User: The target is a YdcH family protein from an Alphaproteobacteria bacterium, and the sequence may be one domain of it.
Target: MADTELKSSQNSRLQALRNRHTDLSNQIEEAHRSPSTTDFFLRQLKKQKLIVKEEIHRIRESGTATA
The starting binder is an antibody Fv, heavy chain (HC) then light chain (LC).
Starting design: VH: QVQLQESGPGLVKPSETLSLTCTVSGGSVTESFYGWGWIRQPPGKGLEWIGSISYSGITLYNPSLKSRVTISVDTSKNQFSLKMNSMTAADTAVYYCARSFSFVLRSYNEAVFLNIDYWGQGTLVTVSS VL: QSALTQPPSVSGAPGQRVAISCTGSSANIGAGTTVHWYQQLPRTAPKLLIYGERSRASGVPDRFSGSQSGTSASLVITGLQPEDEADYFCQSVEYLLNRWVFGTGTKVTVL

Backbone model:
């Protein structure tokens, strides 16, 4: 019971992180099309996306979020 | 060149509502990838984020203040505003409006606010009988 | 876990090097969120000094540099000048909650 609930909670967190990663990818594409976008802003978006990717990897490597 | 100017009363009585407005010039409150925030600084103390509103109208508030804070935008006047209920002496501070970079996370209708690039000059609000 | 911790004050003579620490947690800097720095001259509004860990804002001299590692960040001022006497605040974001977190502030005194 508790192990199943923990795995379900970790899977929900992983799905939220994957959605965030996808949302950031879409924002980067949208920013590329905007004439007011600076290189600095694009680098900030890419940094945010990398942070999410590293968090996903950390969770998967800990073995607590096996799907 | 973007400029921000706070306006509103400098004196508020305890239990009353503070209303502040920030007028934006040299840019638009609806411009994509910007957010608009309020930060306060009690005299001689540090900075406390109050809340922000994105170019898309999504708000995010400091949880400790959320129950009594509303931030809104008036696009026709190119302004954004802070309303804070139930003021006490602990709310005496210089109040700043600010522009930040912002983006939207569409899956959950969330906004993220990054660094501030322009600050207003600040307005002192004193809460006193 | 709420505020980023900074020393209340640091001091140095003109020409010296000072460093300001900004200590967070696994929920912010330790998650890899970037740190920004603001300078507040006496009786003025803050202004952006360093963004995205180490990028200098327009007009900021290269004697200001930023870095971050682990759960901490640092602002270094080399060649300290009298006009550097100010309060300095770091700022980051609580990961996943998207909440801004400011540092407690550091007063730099030029001797």
């Amino acid at each position: 019971m508790a192990d199943t609930e923990l795995k379900s909670s970790q899977n929900s967190r992983l799905q939220a992180l994957r959605n965030r990663h996808t949302d950031l990818s879409n924002q980067i594409e949208e920013a590329h099309r905007s004439p007011s976008t600076t290189d600095f802003f694009l680098r900030q978006l890419k940094k945010q996306k990398l942070i999410v990717k590293e968090e996903i990897h950390r969770i998967r490597e800990s073995g607590t979020a096996t799907a | 060149q973007v400029q921000l100017q706070e306006s509103g009363p400098g004196l508020v009585k305890p239990s009353e509502t503070l209303s502040l407005t920030c007028t934006v010039s040299g840019g638009s409150v609806t411009e994509s990838f910007y957010g608009w925030g309020w930060i306060r600084q009690p005299p001689g103390k540090g900075l406390e984020w109050i809340g922000s509103i994105s170019y898309s109208g999504i708000t995010l508030y400091n949880p400790s203040l959320k129950s009594r804070v509303t931030i809104s935008v008036d696009t026709s006047k190119n302004q954004f505003s802070l309303k804070m209920n139930s003021m006490t002496a602990a709310d005496t501070a210089v109040y700043y409006c600010a522009r930040s970079f912002s983006f939207v996370l569409r899956s959950y209708n969330e906004a993220v606010f990054l660094n501030i690039d322009y600050w207003g000059q600040g307005t002192l609000v004193t809460v006193s009988s | 876990q709420s505020a980023l911790t900074q020393p209340p004050s640091v001091s140095g003579a003109p020409g010296q090097r000072v460093a300001i620490s900004c200590t967070g947690s696994s929920a912010n800097i330790g998650a890899g969120t970037t740190v920004h720095w603001y300078q507040q001259l006496p009786r003025t509004a803050p202004k952006l000094l360093i963004y995205g860990e180490r990028s200098r804002a327009s007009g900021v001299p290269d004697r200001f540099s930023g870095s971050q590692s682990g759960t901490s960040a640092s602002l270094v001022i080399t060649g300290l000048q009298p006009e550097d006497e100010a309060d300095y605040f770091c700022q980051s974001v609580e990961y996943l909650l998207n909440r801004w977190v400011f540092g407690t502030g550091t007063k730099v005194t030029v001797l």
Where does it sit on the target?

Reply: Mostly on helices. The modelled site includes target residues L17, R20, D23, L24, Q27, E30 and A31, then F40, F41, Q44, L45, K47, Q48 and I51, with a loop around S34 to T38 at the edge. It mixes greasy patches with charged and polar residues. HC CDR3 does most of the work: F101 and F103 lie against the greasy part, while R106 and S107 engage acidic E30 and D23. HC F33 adds a contact from CDR1, and LC Y51, Y95 and N98 cover the other side. Residues are numbered sequentially along each chain. Structures and rankings alike come from computation; nobody has measured this binding, so every verdict here is a prediction.

User: Round one changes LC N98D, in CDR3. How would you classify its effect on affinity: enhancing, neutral or detrimental?

Reply: Detrimental, by prediction, so the starting design remains the incumbent. N98 hydrogen-bonds to target R20. The model gives no trustworthy placement for D98, so the fate of that bond is unclear. An acid near an arginine might sound attractive, but charge alone doesn't account for this result, and the contacts don't explain it.

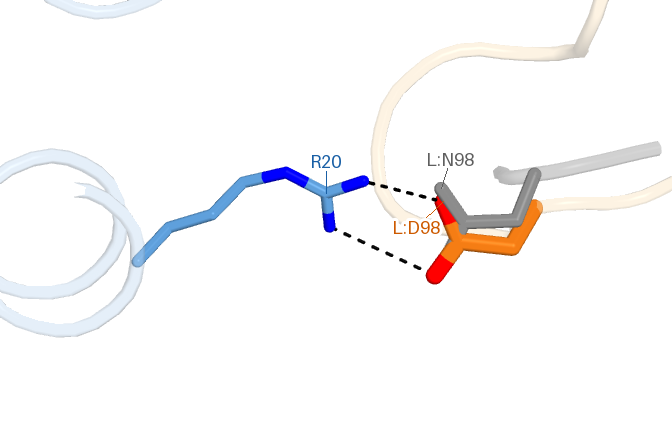
LC N98D near target R20, with the old side chain in gray, the new one in orange and the target in blue. Throughout, dashed lines are the polar contacts of just the one model drawn; some don't hold up in repeat predictions, and the text doesn't count them.

User: Next, a pair on the starting design: HC V104I in CDR3 and LC A31L in CDR1. Does V104I/A31L help or hurt?

Reply: It is predicted to help, and both changes carry forward. HC residue 104 hydrogen-bonds to target Q27 through its backbone, and I104 keeps that bond. LC residue 31 only grazes I51, before and after. Elsewhere the tally is mixed: HC S107 gains contact with N19, but F103 loses Q48, Y108 loses A16, and E110 loses its salt bridge with R20. Both new side chains are larger and nonpolar, which may suit a partly greasy site, but the contacts don't really explain the gain or say which change matters.

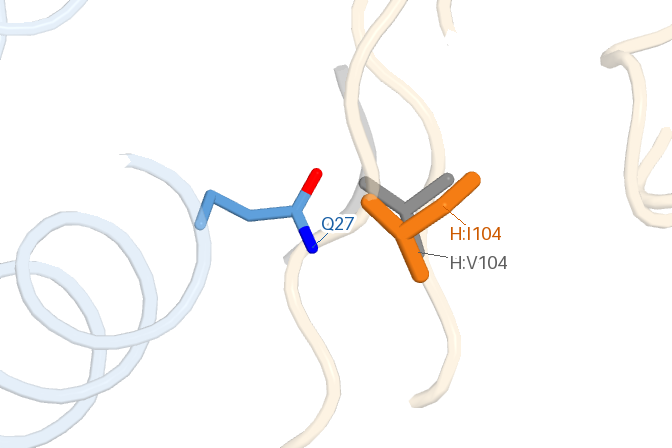
HC V104I beside target Q27.

User: On that new incumbent, take HC F33Y in CDR1 with LC Y51N, a framework residue. True or false: F33Y/Y51N changes binding very little?

Reply: False; binding is predicted to deteriorate badly, and the incumbent stays. F33 rests against target E30, A31 and F41, and LC Y51 against F40. Neither replacement is placed reliably. Y51N gives up an aromatic ring for a small polar group next to a phenylalanine, a plausible source of loss, while F33Y adds a hydroxyl to a ring that already fits. The pair can't tell us how the damage divides.

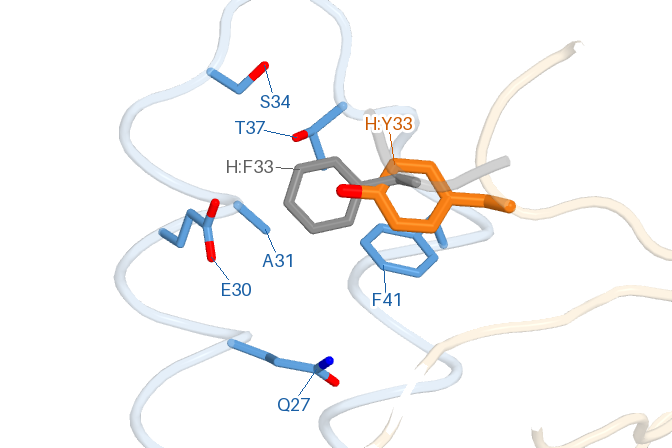
HC F33Y, with target Q27, E30, A31, S34, T37 and F41.

User: Now HC F101W/LC N98R, both in CDR3 loops. Enhancing, neutral or detrimental?

Reply: Detrimental, the model predicts, so neither change is kept. W101 still covers target F40 and F41 and even reaches T38. On the light chain, N98 had a hydrogen bond to R20; R98 instead places one positive charge near another, which probably contributes to the loss. Contacts also disappear between HC S107 and N19, HC N115 and F40, and LC Y95 and I51. The tryptophan's own share remains unknown.

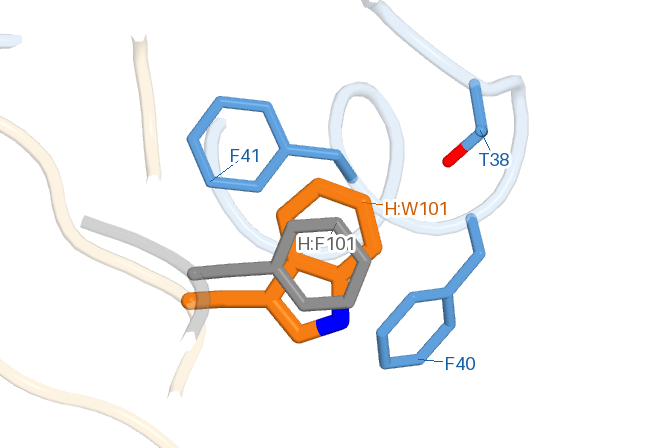
HC F101W, with target T38, F40 and F41.

User: Staying on the light chain, L31F in CDR1 and Y95H in CDR3 go in together. Does L31F/Y95H help or hurt?

Reply: It hurts, and by a large predicted margin; the incumbent is unchanged. L31 merely brushes target I51, whereas Y95 lies firmly against it. Neither new side chain has a dependable pose. Histidine is smaller and more polar than tyrosine, so it may be a poorer partner for a greasy isoleucine. That is an inference, and L31F could share the blame.

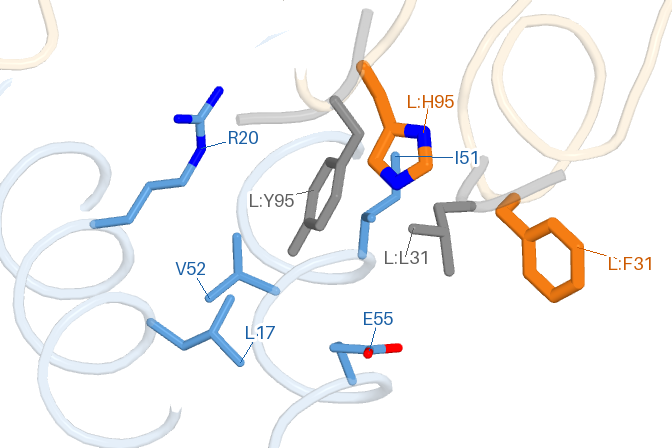
LC Y95H and L31F, with target L17, R20, I51, V52 and E55.

User: HC L114I in CDR3 comes with LC Y51I. True or false: L114I/Y51I leaves predicted binding about where it was?

Reply: False; a far weaker binder is predicted, and both changes are dropped. HC L114 sits against target F41 and Q44, but I114 just skims Q48. LC I51 still touches F40, as Y51 did. Nearby, HC F101 and N115 lose F40, and F103 trades F41 for Q48. Leucine and isoleucine are equally greasy, so side-chain shape may matter at 114, though this pair leaves the cause open.

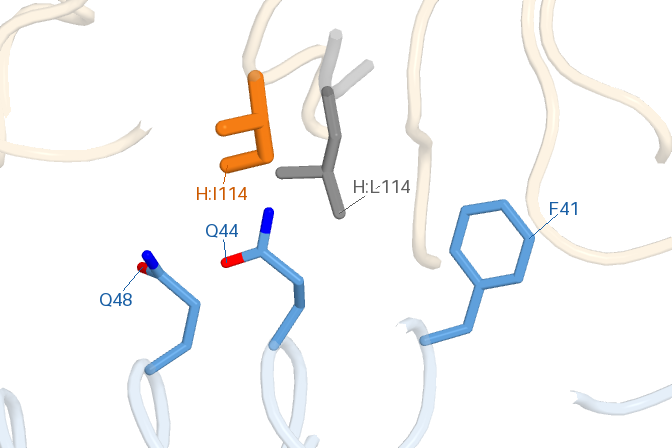
HC L114I, with target F41, Q44 and Q48.

User: HC F33I now goes in alone. How do you classify it?

Reply: Detrimental, with a large predicted drop, so F33 stays. This time the effect belongs to one residue. F33 lies on target E30, A31 and F41, and the model can't settle where I33 would go. Isoleucine is nonpolar too, so greasiness by itself isn't enough; the likely loss is the flat aromatic ring, which can pair with F41.

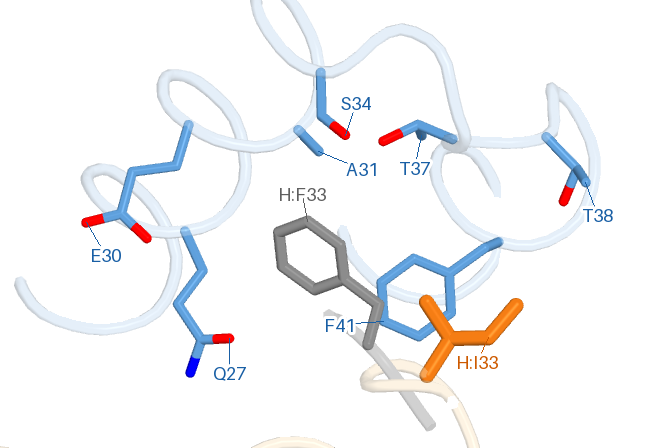
HC F33I, with target Q27, E30, A31, S34, T37, T38 and F41.

User: What about HC F103I in CDR3 with LC L31V in CDR1? Does F103I/L31V help or hurt?

Reply: Hurts, again severely in the prediction, and the incumbent holds. F103 touches target L24, Q27, F41 and L45, a broad set for one side chain, while LC L31 barely reaches I51. Neither replacement has a pose worth reading. Isoleucine is smaller than phenylalanine and has no ring, so it may fill this patch less well. F103I is the likelier culprit given those contacts, but the pair doesn't prove it.

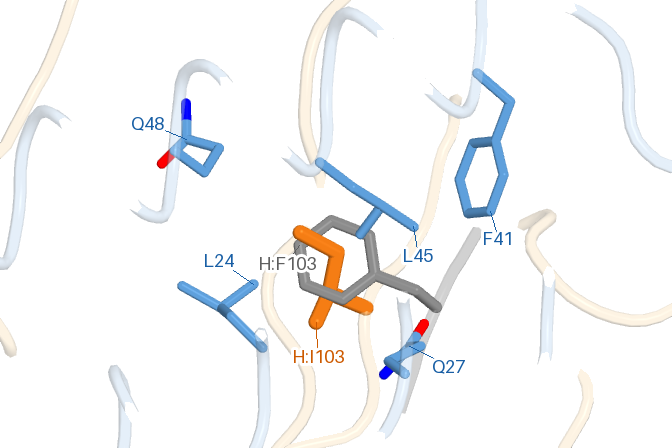
HC F103I, with target L24, Q27, F41, L45 and Q48.

User: HC L114I returns, this time without a partner. True or false: it makes little difference?

Reply: False; predicted binding deteriorates sharply, and L114 is retained. So L114I is costly without any light-chain change. L114 meets target F41 and Q44; the pose of I114 is too uncertain to interpret. Since the two side chains match in size and polarity, the different branching is the probable reason.

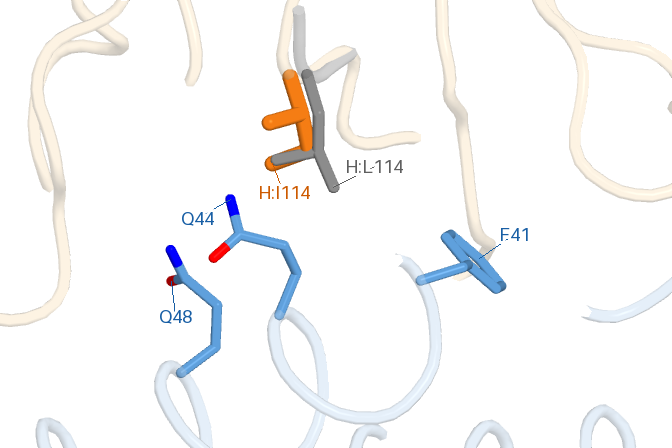
HC L114I laid onto the earlier design's pose, with target F41, Q44 and Q48.

User: LC T33Q, in CDR1, is the next single change. Enhancing, neutral or detrimental?

Reply: Enhancing, according to the prediction, so Q33 joins I104 and L31 in the incumbent. The contacts give little hint why. T33 brushes target Q48 and I51, and Q33 brushes only I51. On the heavy chain, F103 gains Q48 but loses F41, and S107 loses N19. Glutamine is longer and still polar, which may suit the edge of the site, but that is a loose inference.

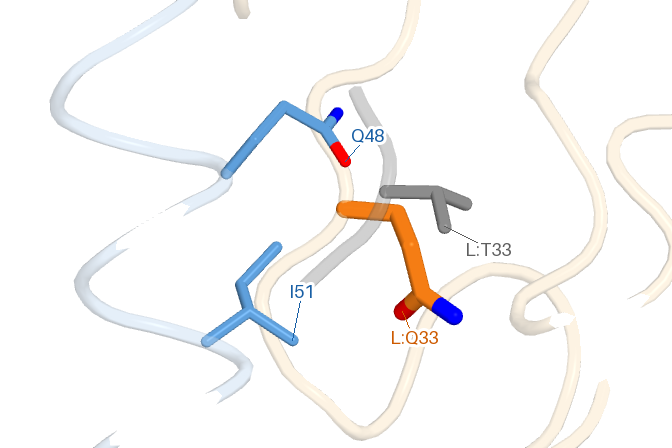
LC T33Q, with target Q48 and I51.

User: Two HC CDR3 positions change at once on this incumbent: F103T/L114N. Help or hurt?

Reply: Hurt, and heavily, by prediction; neither is adopted. In the incumbent, F103 covers target L24, Q27, L45 and Q48, and L114 lies on Q44. Neither T103 nor N114 is positioned with confidence. Both swaps put smaller or more polar groups where greasy ones had been, which plausibly weakens packing around L24 and L45. How much each contributes can't be separated.

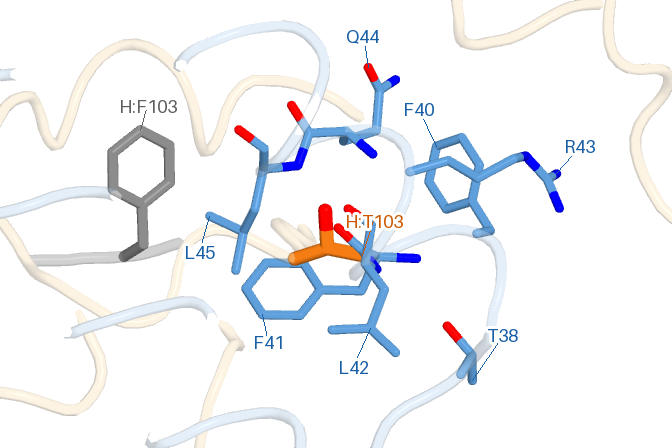
HC F103T laid onto the earlier design's pose, with target T38, F40, F41, L42, R43, Q44 and L45.

User: Now HC F101Y with LC Y95F, one aromatic swapped for another in each chain's CDR3. True or false: F101Y/Y95F changes binding very little?

Reply: False; binding is predicted to improve, and both changes are carried forward. HC Y101 keeps the contacts F101 had with target F40 and F41. LC Y95 touched I51 and E55; F95 touches those plus L17 and V52. Losing a hydroxyl beside L17, I51 and V52 suits a greasy pocket, so Y95F may well contribute, though the pair doesn't isolate it. HC S107 also regains N19, while LC T34 loses K47.

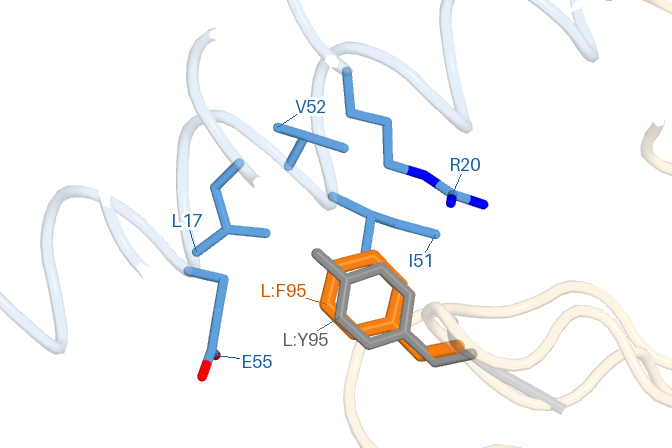
LC Y95F, with target L17, R20, I51, V52 and E55.

User: With those in the incumbent, HC L60N in CDR2 is paired with HC Y108V in CDR3. Your classification?

Reply: Neutral: predicted affinity is about the same, so the incumbent isn't replaced. That is surprising from the contacts. Y108 lies on target A16 and N19 and hydrogen-bonds to N19; V108 gives that up and only grazes D23. HC L105 also loses L24, and S107 loses N19. Residue 60 has no steady contact with the target either way. The lost contacts may be worth little, but the model doesn't show why.

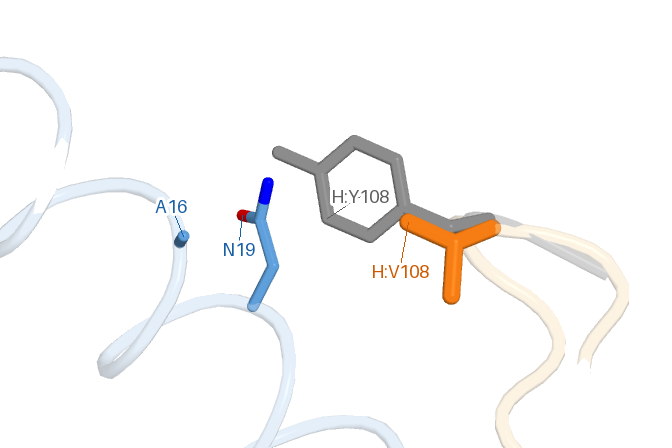
HC Y108V, with target A16 and N19.

User: HC Y108V comes back with a different partner, LC V93T in CDR3. Does Y108V/V93T help or hurt?

Reply: Neither, as predicted; the incumbent stays. The picture repeats: V108 loses A16, N19 and the hydrogen bond, HC L105 and S107 lose the same contacts as before, and LC residue 93 never steadily meets the target. With two different partners giving the same verdict, position 108 looks tolerant, although Y108V is never tested by itself.

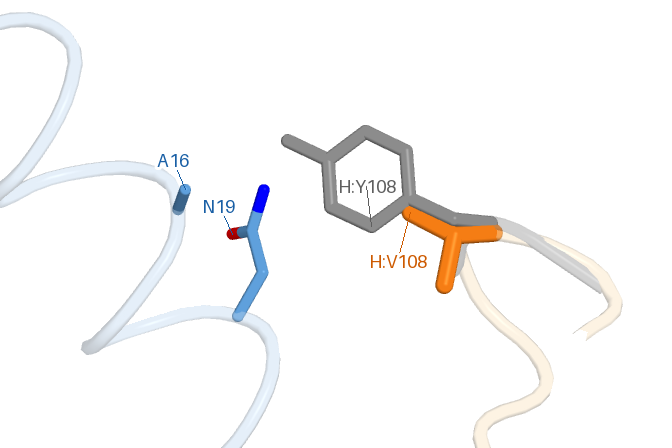
HC Y108V, in the design that also carries LC V93T, with target A16 and N19.

User: Then HC E31G in CDR1 with LC T34S in CDR1. True or false: E31G/T34S changes binding very little?

Reply: True, on the prediction, and the incumbent stands. HC E31 barely meets target S36, and G31 has no steady contact, so little is given up there. LC T34 hydrogen-bonds to Q44; S34 keeps that bond and adds one to K47. Serine and threonine both carry a hydroxyl, which probably explains why the swap is tolerated.

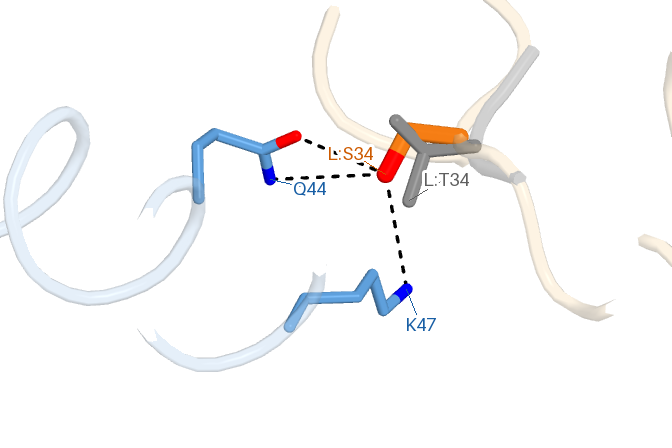
LC T34S, with target Q44 and K47.

User: Which design comes out on top, and what does it carry?

Reply: The best is the incumbent from the F101Y/Y95F round. It differs from the start by HC V104I and F101Y, and LC A31L, T33Q and Y95F. It is predicted to bind far better than the starting design, and its modelled interface earns moderate confidence.
Final design: VH: QVQLQESGPGLVKPSETLSLTCTVSGGSVTESFYGWGWIRQPPGKGLEWIGSISYSGITLYNPSLKSRVTISVDTSKNQFSLKMNSMTAADTAVYYCARSYSFILRSYNEAVFLNIDYWGQGTLVTVSS VL: QSALTQPPSVSGAPGQRVAISCTGSSANIGLGQTVHWYQQLPRTAPKLLIYGERSRASGVPDRFSGSQSGTSASLVITGLQPEDEADYFCQSVEFLLNRWVFGTGTKVTVL

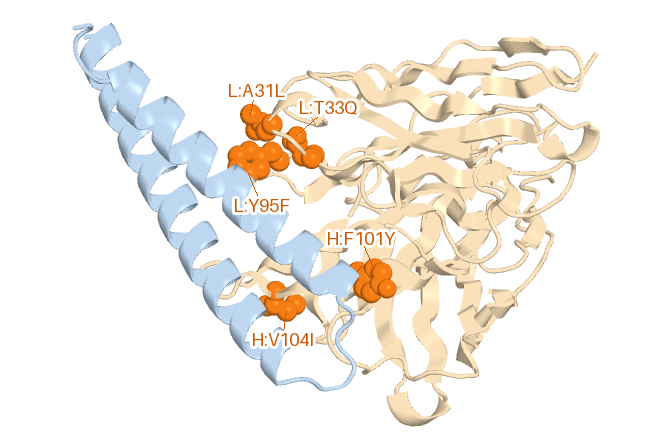
The whole final complex, with the target in pale blue, the binder in pale orange and the side chains that differ from the start as orange spheres.

User: So what does this target want from a binder?

Reply: The predictions favor aromatic and greasy side chains from HC CDR1 and CDR3 over the target's F40, F41, L24 and L45. Keep phenylalanine at HC 33: isoleucine alone is predicted to be very costly, and tyrosine fails in a pair. Keep leucine at HC 114, since even isoleucine alone is strongly disfavored. Phenylalanine at HC 103 looks important too, though its replacements were only tried in pairs. At HC 101, tyrosine works in a favorable pair, while tryptophan's effect is unresolved.

On the light chain, the predictions favor a ring at 95, with phenylalanine well matched to L17, I51 and V52; histidine there belongs to a poor pair. Near R20, neutral N98 is the best choice tried: aspartate alone ranks worse, and arginine does so in a pair. Keep Y51 as well, because both pairs that replace it do badly, even if its own share is unknown.

The polar anchors are HC R106 to E30, HC S107 to D23, and the HC 104 backbone to Q27. Neither R106 nor S107 is varied, so their value is inferred from contacts alone. HC 108 and LC 34 appear to have room for change. Above all, avoid trimming or adding polarity to the greasy core, and don't judge a change by its contact count: some predicted gains come with contacts lost, and some lost contacts seem to cost nothing.